How do you grip a greasy patch that is ringed with charge? The target here, a phage protein from Vagococcus, offers helices that display valine, leucine and methionine among lysines and acidic residues, with a strand running alongside. A binder has to cover the nonpolar surface without stranding those charges away from water or a partner.

The target sequence: MNKTVEKISDTQMMRCVLPVILKEKFPKGATFEELWDELFKDKKLAKVMINSKKEKRLGLLQGLSNRIKDGKEENLMIIKKEDGKNYFMYFDDSLEKQIKLTENYLSSVKNINFDKDTKFEKVKEDLLKEQKTLIKKLEEVNQKLQLSDVDKKSD

The starting binder, a 123-residue nanobody: QVQLVESGGGLVQAGGSLRLSCAASGAIDILDLMTWFRQAPGKEREFVAAVLWDGPTATYLPSVKGRFTISRDNAKNTVYLQMSSLKPEDTAVYYCGGLALSERPGGEAYIYWGQGTQVTVSS

Predicted starting complex, target first:
């Protein structure tokens, strides 16, 4: 009847906690293992993060991860980096988020190797042409926003 | 055993400012993180901002970054949401929330809500 307190799901809890940890400790993003280890340092969170058999609750971030992949969390992103791992990232600026997505896409295209990794030279040429267009658009956006590439991310 | 009471809402013209307050009382030592959510008619509650009870780090919804600031005054056990450059789309009931984590293994976590305070931004 009086609903001033409610049990919080794992997903709801992580929606509140994860952005703070990412902003404070992992401004360049964190893997699941890195997040787990950092969260586990907090005495209260550590107790919630294990089950009654003292085993790790490995599904703790599953609900939030699904919401991020569905685009339901404006301030969070998951990016797969060159090491093949998924990184959780926090953004409180929509434009910074779009810039980071574009940069990550361009990096993945630049790593295509004609001699080893592609059988279709025409398709690769078309992708490289598209890449040049996207780089030009990104530079125009950065210039209008007067963004410094690397130095502003430290704030 | 925790009570959260919001105040400071009201009617304001677009571009205006308001400061919301959330006064905490009772067994407040159990609170780990304070948050603001908002709910417009016919919509689900939306995260707005959060701050750790004992730390300086604050997080925000991207659409309010630079316009809203969450802060706390531990001497008064009060959390604030300073809102500026208000837009009609900020119209909603704003809810203060307090996250309390269990201290026993495998225990559950809870969130305490205030009653809400209405913010209406006219165009």
């Amino acid at each position: 009847m009086n609903k001033t307190v409610e049990k919080i799901s794992d997903t709801q809890m992580m929606r509140c906690v994860l952005p703070v940890i990412l902003k404070e400790k992992f401004p360049k993003g964190a893997t699941f293992e890195e997040l787990w280890d950092e969260l586990f340092k907090d005495k209260k969170l550590a107790k919630v993060m294990i089950n009654s058999k003292k085993e790790k609750r490995l599904g703790l971030l599953q609900g939030l991860s699904n919401r991020i992949k569905d685009g339901k969390e404006e301030n969070l992103m998951i990016i797969k980096k060159e090491d093949g791992k998924n990184y959780f990232m926090y953004f409180d600026d929509s434009l910074e988020k779009q810039i980071k997505l574009t940069e990550n896409y361009l990096s993945s295209v630049k790593n295509i190797n004609f001699d080893k990794d592609t059988k279709f030279e025409k398709v690769k040429e078309d992708l490289l042409k598209e890449q040049k267009t996207l780089i030009k658009k990104l530079e125009e956006v950065n210039q209008k926003l007067q963004l410094s590439d690397v130095d502003k991310k430290s704030d | 055993q925790v009570q959260l009471v919001e105040s400071g809402g009201g009617l304001v013209q677009a571009g205006g400012s308001l400061r919301l307050s959330c006064a905490a009382s009772g067994a407040i030592d159990i609170l780990d993180l304070m948050t603001w959510f908002r709910q417009a008619p016919g919509k689900e509650r939306e995260f707005v901002a959060a701050v750790l009870w004992d730390g300086p780090t604050a997080t925000y919804l991207p659409s309010v970054k630079g316009r809203f600031t969450i802060s706390r005054d531990n001497a008064k056990n009060t959390v604030y949401l300073q809102m500026s450059s208000l837009k009609p789309e900020d119209t909603a009931v704003y809810y203060c929330g307090g996250l309390a984590l269990s201290e026993r293994p495998g225990g559950e976590a809870y969130i305490y809500w205030g009653q809400g305070t209405q913010v209406t931004v006219s165009s």

All structures and binding effects here are computed, and none is measured. Numbering is sequential along each chain and follows no antibody scheme. Residues belong to the binder unless marked as the target's.

## Design 1: D32Y and P105K

If the binder takes on D32Y and P105K, its engagement with the target will likely be enhanced. In CDR1, D32 forms a salt bridge with target K44. Tyrosine trades that for broader packing against target V17, D42, K44 and L45, while in CDR3, lysine loosens position 105's contact with target K47 and I50. The ring's wider coverage is a plausible source of the gain, though the mutations are not tested separately. Both enter the current lead.

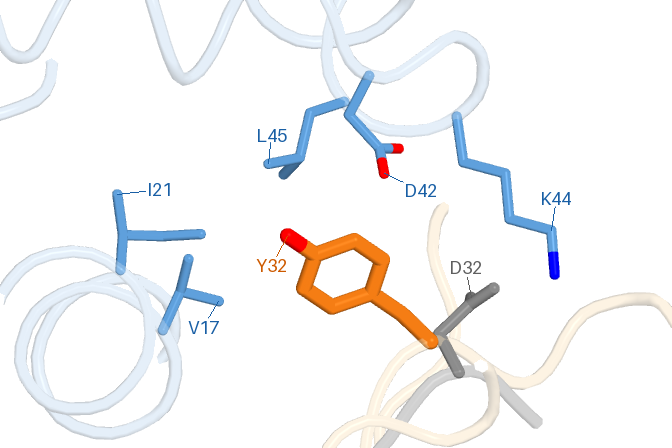
D32Y beside target V17, D42, K44 and L45, with the old side chain gray, the new one orange and the target's residues blue. Each close-up shows one of several predicted models, with close polar atoms joined by dashes; some don't hold up in repeat predictions, and the text doesn't count them.

## Design 2: M34V, E103D and K105P

Next come M34V, E103D and K105P, and the result is a tighter predicted binder than the current lead. The restored proline rests on target I50 and K54, D103 makes a backbone hydrogen bond with target K47, and Y32 gains a hydrogen bond to target D42. Position 34 has no stable target contact either way. No single mutation can take the credit, and all three carry forward.

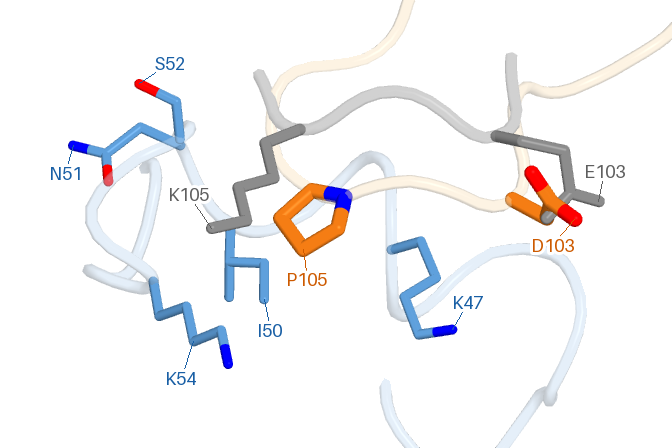
K105P and E103D near target K47, I50 and K54.

## Design 3: L99V and A109M

Carrying L99V and A109M, the binder is predicted to bind far worse, so the lead stays. A109 pairs its backbone with target I8 and tucks its methyl against target I8 and M13. Methionine keeps these contacts and also reaches target D10 and V48, while V99 meets target C16. More contact need not mean a better fit: methionine may crowd the site, or the shorter valine may support the loop less well.

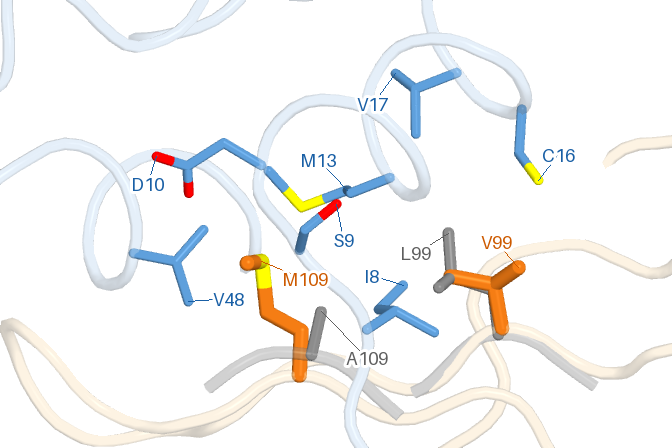
A109M and L99V among target I8, D10, M13, C16 and V48.

## Design 4: L31F

If we introduce L31F, we can expect steady binding. Both residues hydrogen-bond to target K44 through the backbone, which probably makes the ring irrelevant. The lead keeps leucine.

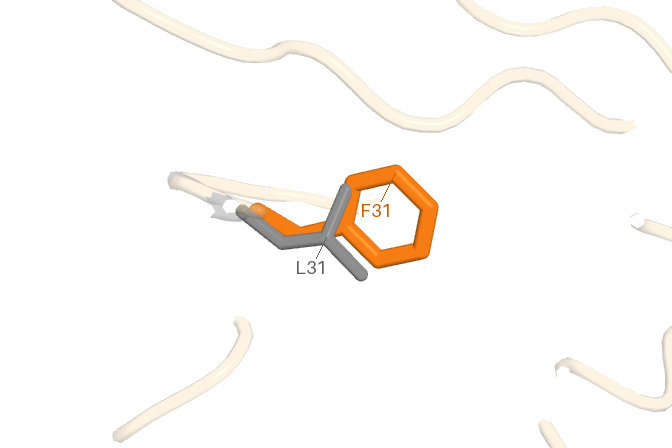
L31F, with no target residue near enough to draw.

## Design 5: R104Y

The R104Y variant keeps its predicted affinity. Arginine and tyrosine both merely graze target K47, so neither charge nor ring seems to count for much here. The mutation is not kept.

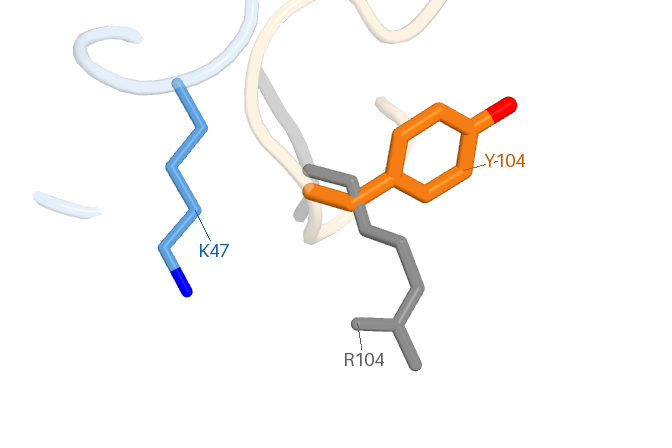
R104Y beside target K47.

## Design 6: T57S, D103S and P105R

With T57S, D103S and P105R, engagement will likely be impaired. Lacking threonine's methyl, S57 in CDR2 loses target V20, and S103 gives up the backbone hydrogen bond with target K47. R105 still lies against target I50 but brings a positive charge close to target K54. Any of these could cost binding, and none is kept.

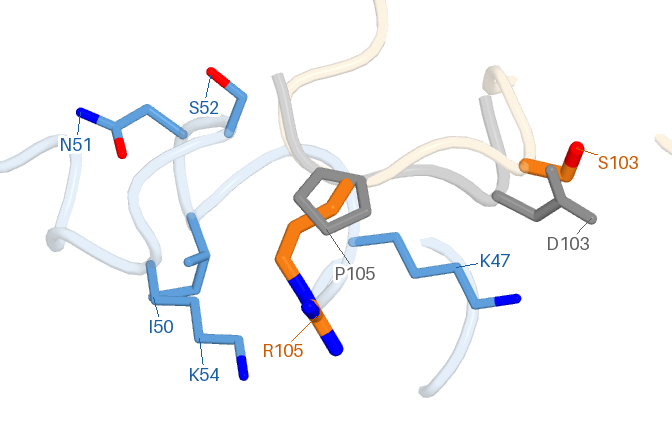
P105R and D103S near target K47, I50 and K54.

## Design 7: Y110W

Here the mutation is Y110W, and the modelled binder is about as tight as the current lead. Either ring lies along target V5, E6 and K7, so the larger one finds no new partner. Tyrosine stays.

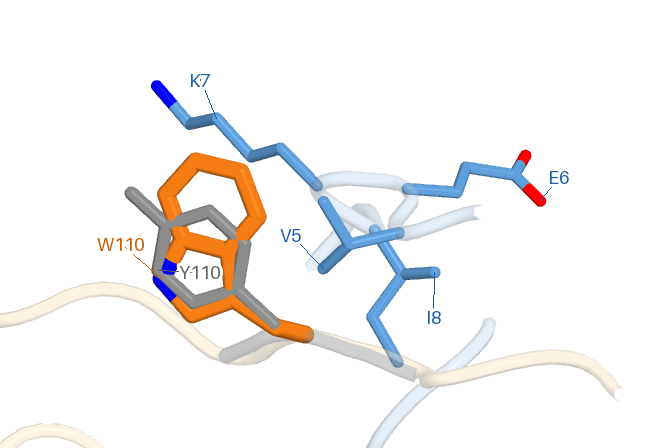
Y110W along target V5, E6, K7 and I8.

## Design 8: T57K and D103L

Carrying T57K and D103L, the binder is computed to bind far worse. The pose shifts: K57 leaves target V20 and E24 for target F114, L103 has no lasting contact, and A58 loses its backbone hydrogen bond to target K23. A long lysine may not fit where threonine sits, even with an acid nearby. Both mutations are dropped.

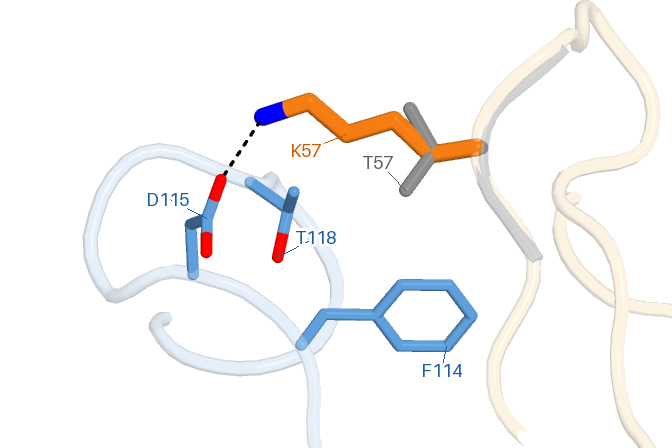
T57K near target F114, D115 and T118, with the old binder laid onto the new pose.

## Design 9: L33P, L52F and G106T

If we introduce L33P, L52F and G106T, the prediction is much looser binding. F52 adds contact with target E24, but P33 largely lets go of target C16 and V17, and T106 loses glycine's backbone pairing with target I50. Adding a proline and removing a glycine both restrict the backbone, which may distort these loops. The lead is unchanged.

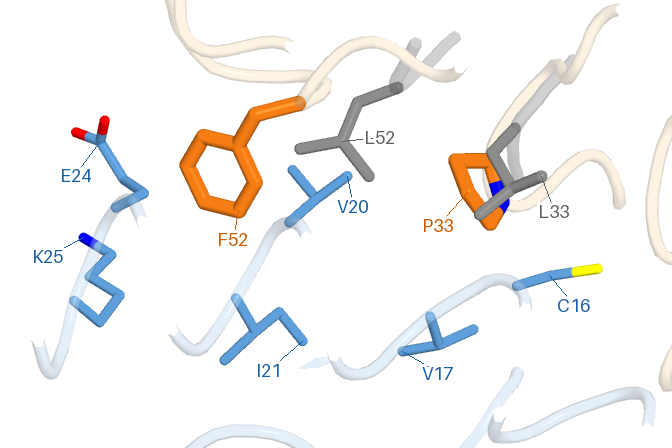
L52F and L33P near target C16, V17, V20 and E24.

## Design 10: I111F

The I111F variant is expected to hold its affinity. Phenylalanine preserves the backbone pairing with target E6 and the contact with target I8. It also reaches target C16, to no evident benefit, so isoleucine stays.

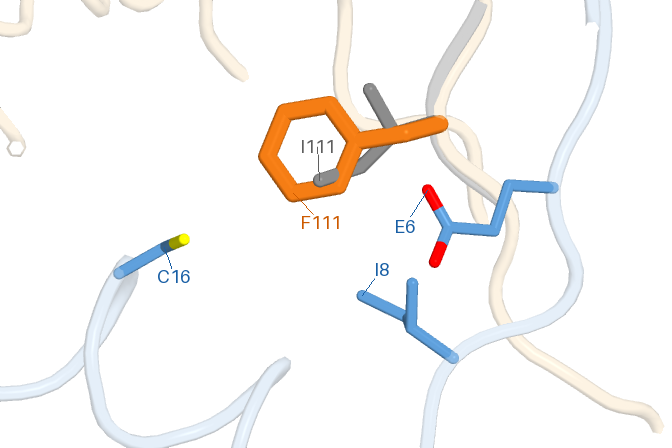
I111F beside target E6, I8 and C16.

## Design 11: L99A and Y112D

If the binder takes on L99A and Y112D, engagement will likely be severely impaired. In the lead, L99 skims target I8, M13, C16 and V17, and Y112 covers target V5. Stripping away nonpolar surface could explain the drop, but the variant's pose is too uncertain to read contacts from. It is set aside.

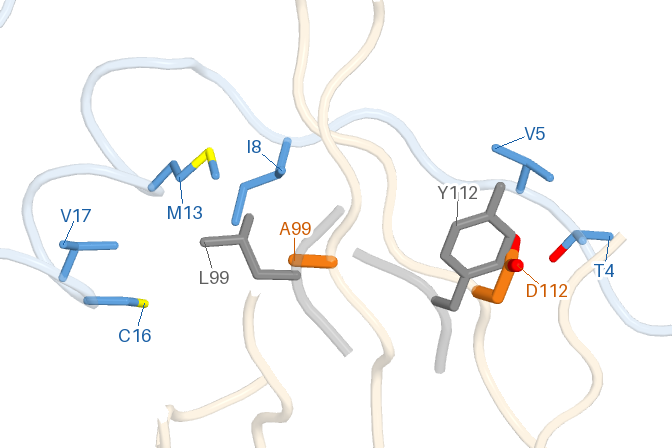
Y112D and L99A with target V5, I8, M13, C16 and V17.

## Design 12: L31P, T57S and G107N

This design combines L31P, T57S and G107N, giving a far looser predicted binder. S57 hydrogen-bonds to target E24 and N107 to the backbone of target K44, but the pose moves. Target K44 loses its hydrogen bond with the backbone at 31, its packing with Y32 and its salt bridge with D54, and S57 again misses target V20. The new bonds apparently cannot compensate, and the lead stands.

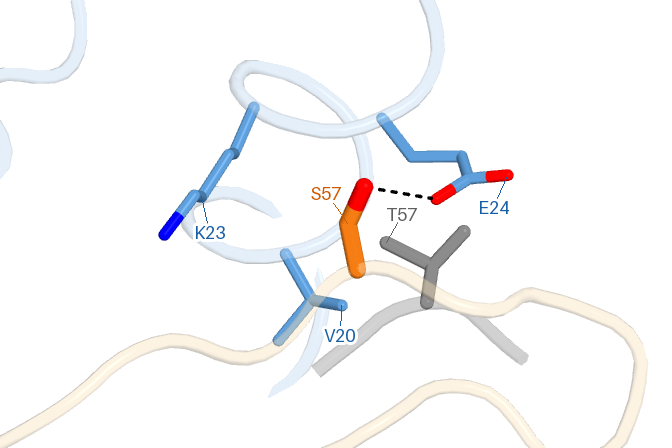
T57S beside target V20, K23 and E24.

## Design 13: D103T and Y110T

Carrying D103T and Y110T, the binder is predicted to bind like the current lead. T103 only brushes target K47, T110 gives up most of the ring's contact with the target strand, and E108 loses its salt bridge to target K7. The contacts do not explain why so little changes. Neither mutation is adopted.

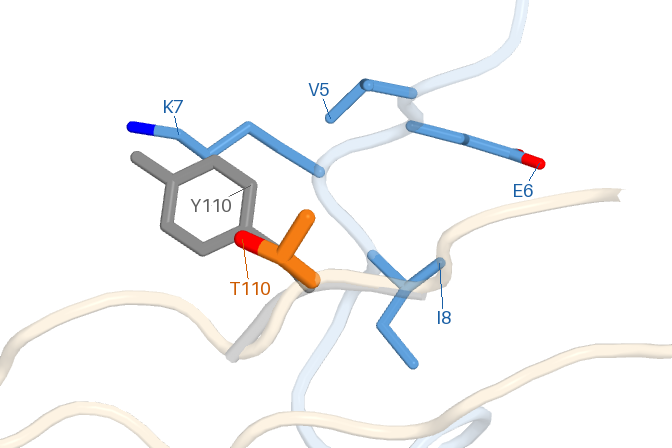
Y110T along target V5, E6, K7 and I8.

## Design 14: Y32H, T57V and A58S

If we introduce Y32H, T57V and A58S, we can expect looser binding. V57 and S58 keep their predecessors' contacts. Histidine, however, retains only target L45, losing target V17, D42 and K44. That points to the smaller ring without isolating it, and the lead stays.

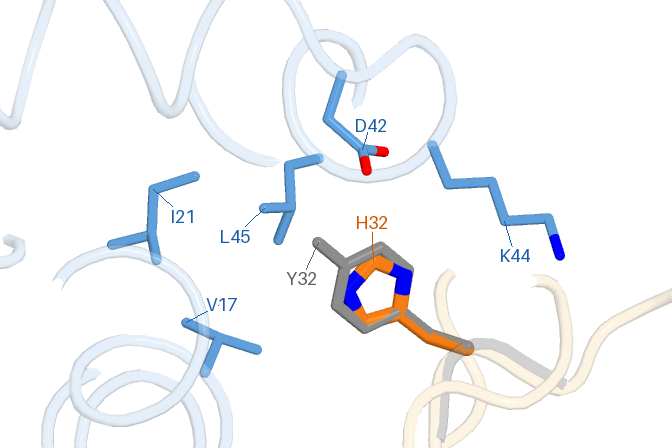
Y32H among target V17, D42, K44 and L45.

## Design 15: L52V

The L52V variant gains predicted affinity and becomes the current lead. The shorter CDR2 side chain draws back from target V20, L33 moves from target C16 onto that valine, and T59 gains a hydrogen bond to target E24. Y32 meanwhile loses its hydrogen bond to target D42 and its packing with target K44. Less bulk at 52 may let the neighbouring residues settle better against the helix.

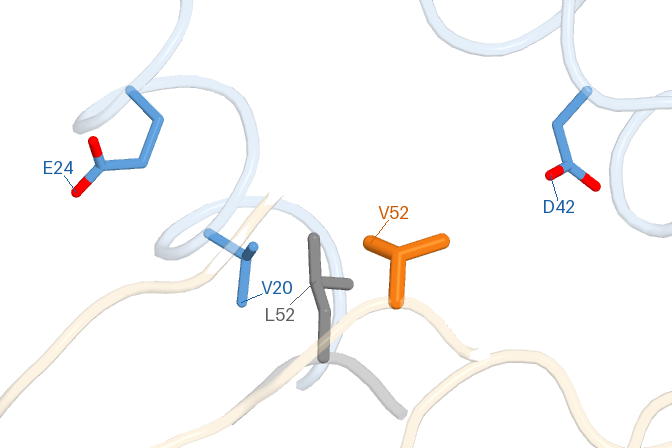
L52V near target V20, E24 and D42.

## Design 16: L33I, P105L and Y112D

With L33I, P105L and Y112D, engagement will likely be greatly impaired. In a shifted pose, I33 trades target V20 for target C16 and V17, L105 loses proline's hold on target I50 and N51, and D112 scarcely reaches target V5. CDR3 thus loosens in two places, a plausible cause of the drop. All three mutations are discarded.

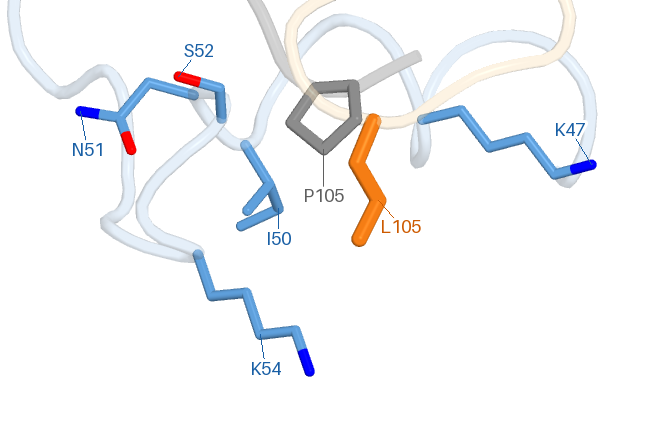
P105L with target K47, I50, N51 and K54.

## Design 17: A109V and Y110W

The pair under evaluation is A109V and Y110W, and the modelled binder is looser than the current lead. V109 adds contact with target V48 and W110 with target E6, while T59 loses its hydrogen bond to target E24. Since Y110W alone is neutral in an earlier lead, extra bulk at 109 is the likelier cause. Neither is kept.

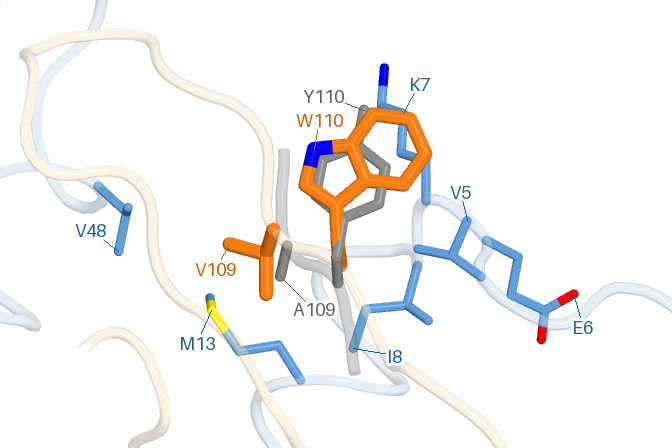
A109V and Y110W near target V5, E6, K7, I8, M13 and V48.

## Design 18: D29Y

Carrying D29Y, the binder is expected to bind much as the lead does. Position 29 hydrogen-bonds to target K44 through its backbone, which tyrosine supplies just as well. Aspartate stays.

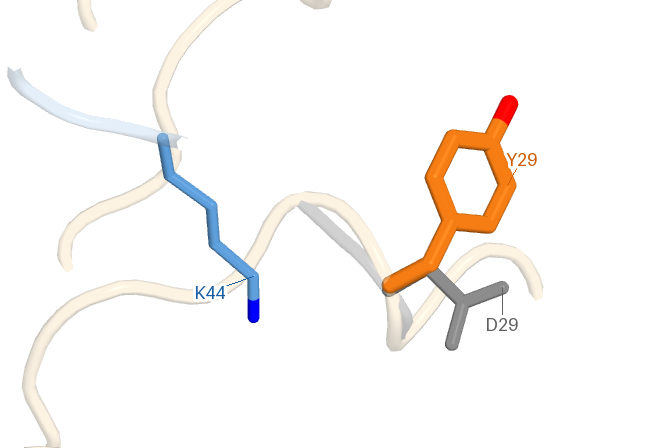
D29Y beside target K44.

## What this target wants

The best binder is design 15, which differs from the start by D32Y, M34V, L52V and E103D. It is predicted to bind far better than the starting nanobody, with a confidently modelled interface.

Its sequence: QVQLVESGGGLVQAGGSLRLSCAASGAIDILYLVTWFRQAPGKEREFVAAVVWDGPTATYLPSVKGRFTISRDNAKNTVYLQMSSLKPEDTAVYYCGGLALSDRPGGEAYIYWGQGTQVTVSS

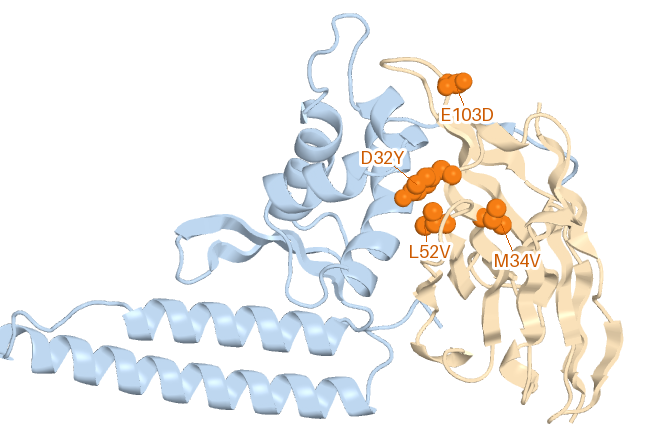
The final complex, with the target pale blue, the binder pale orange and the side chains that differ from the start as orange spheres.

The predictions favor a binder that pairs backbones with the target: A109, I111 and W113 with target I8, E6 and T4, and G106 with target K47 and I50. Side chains then cover the nonpolar surface, with a large ring at 32 on target V17 and L45, L33 on target V20, L101 on target M13, L45 and V48, P105 on target I50, and Y112 on target V5. Compact residues appear to suit the tighter spots: valine at 52, the only gain traced to a single mutation, along with threonine at 57 and alanine at 109. D54, D103 and E108 meet target lysines, though the contacts at 103 and 108 look dispensable in an earlier lead.

New or larger rings at 29, 31, 104, 110 and 111 bring no predicted gain. The changes to avoid are inferred from combined mutations, so they are less certain: more bulk at 109, less at 99, aspartate at 112, serine or lysine at 57, and proline at 31 or 33.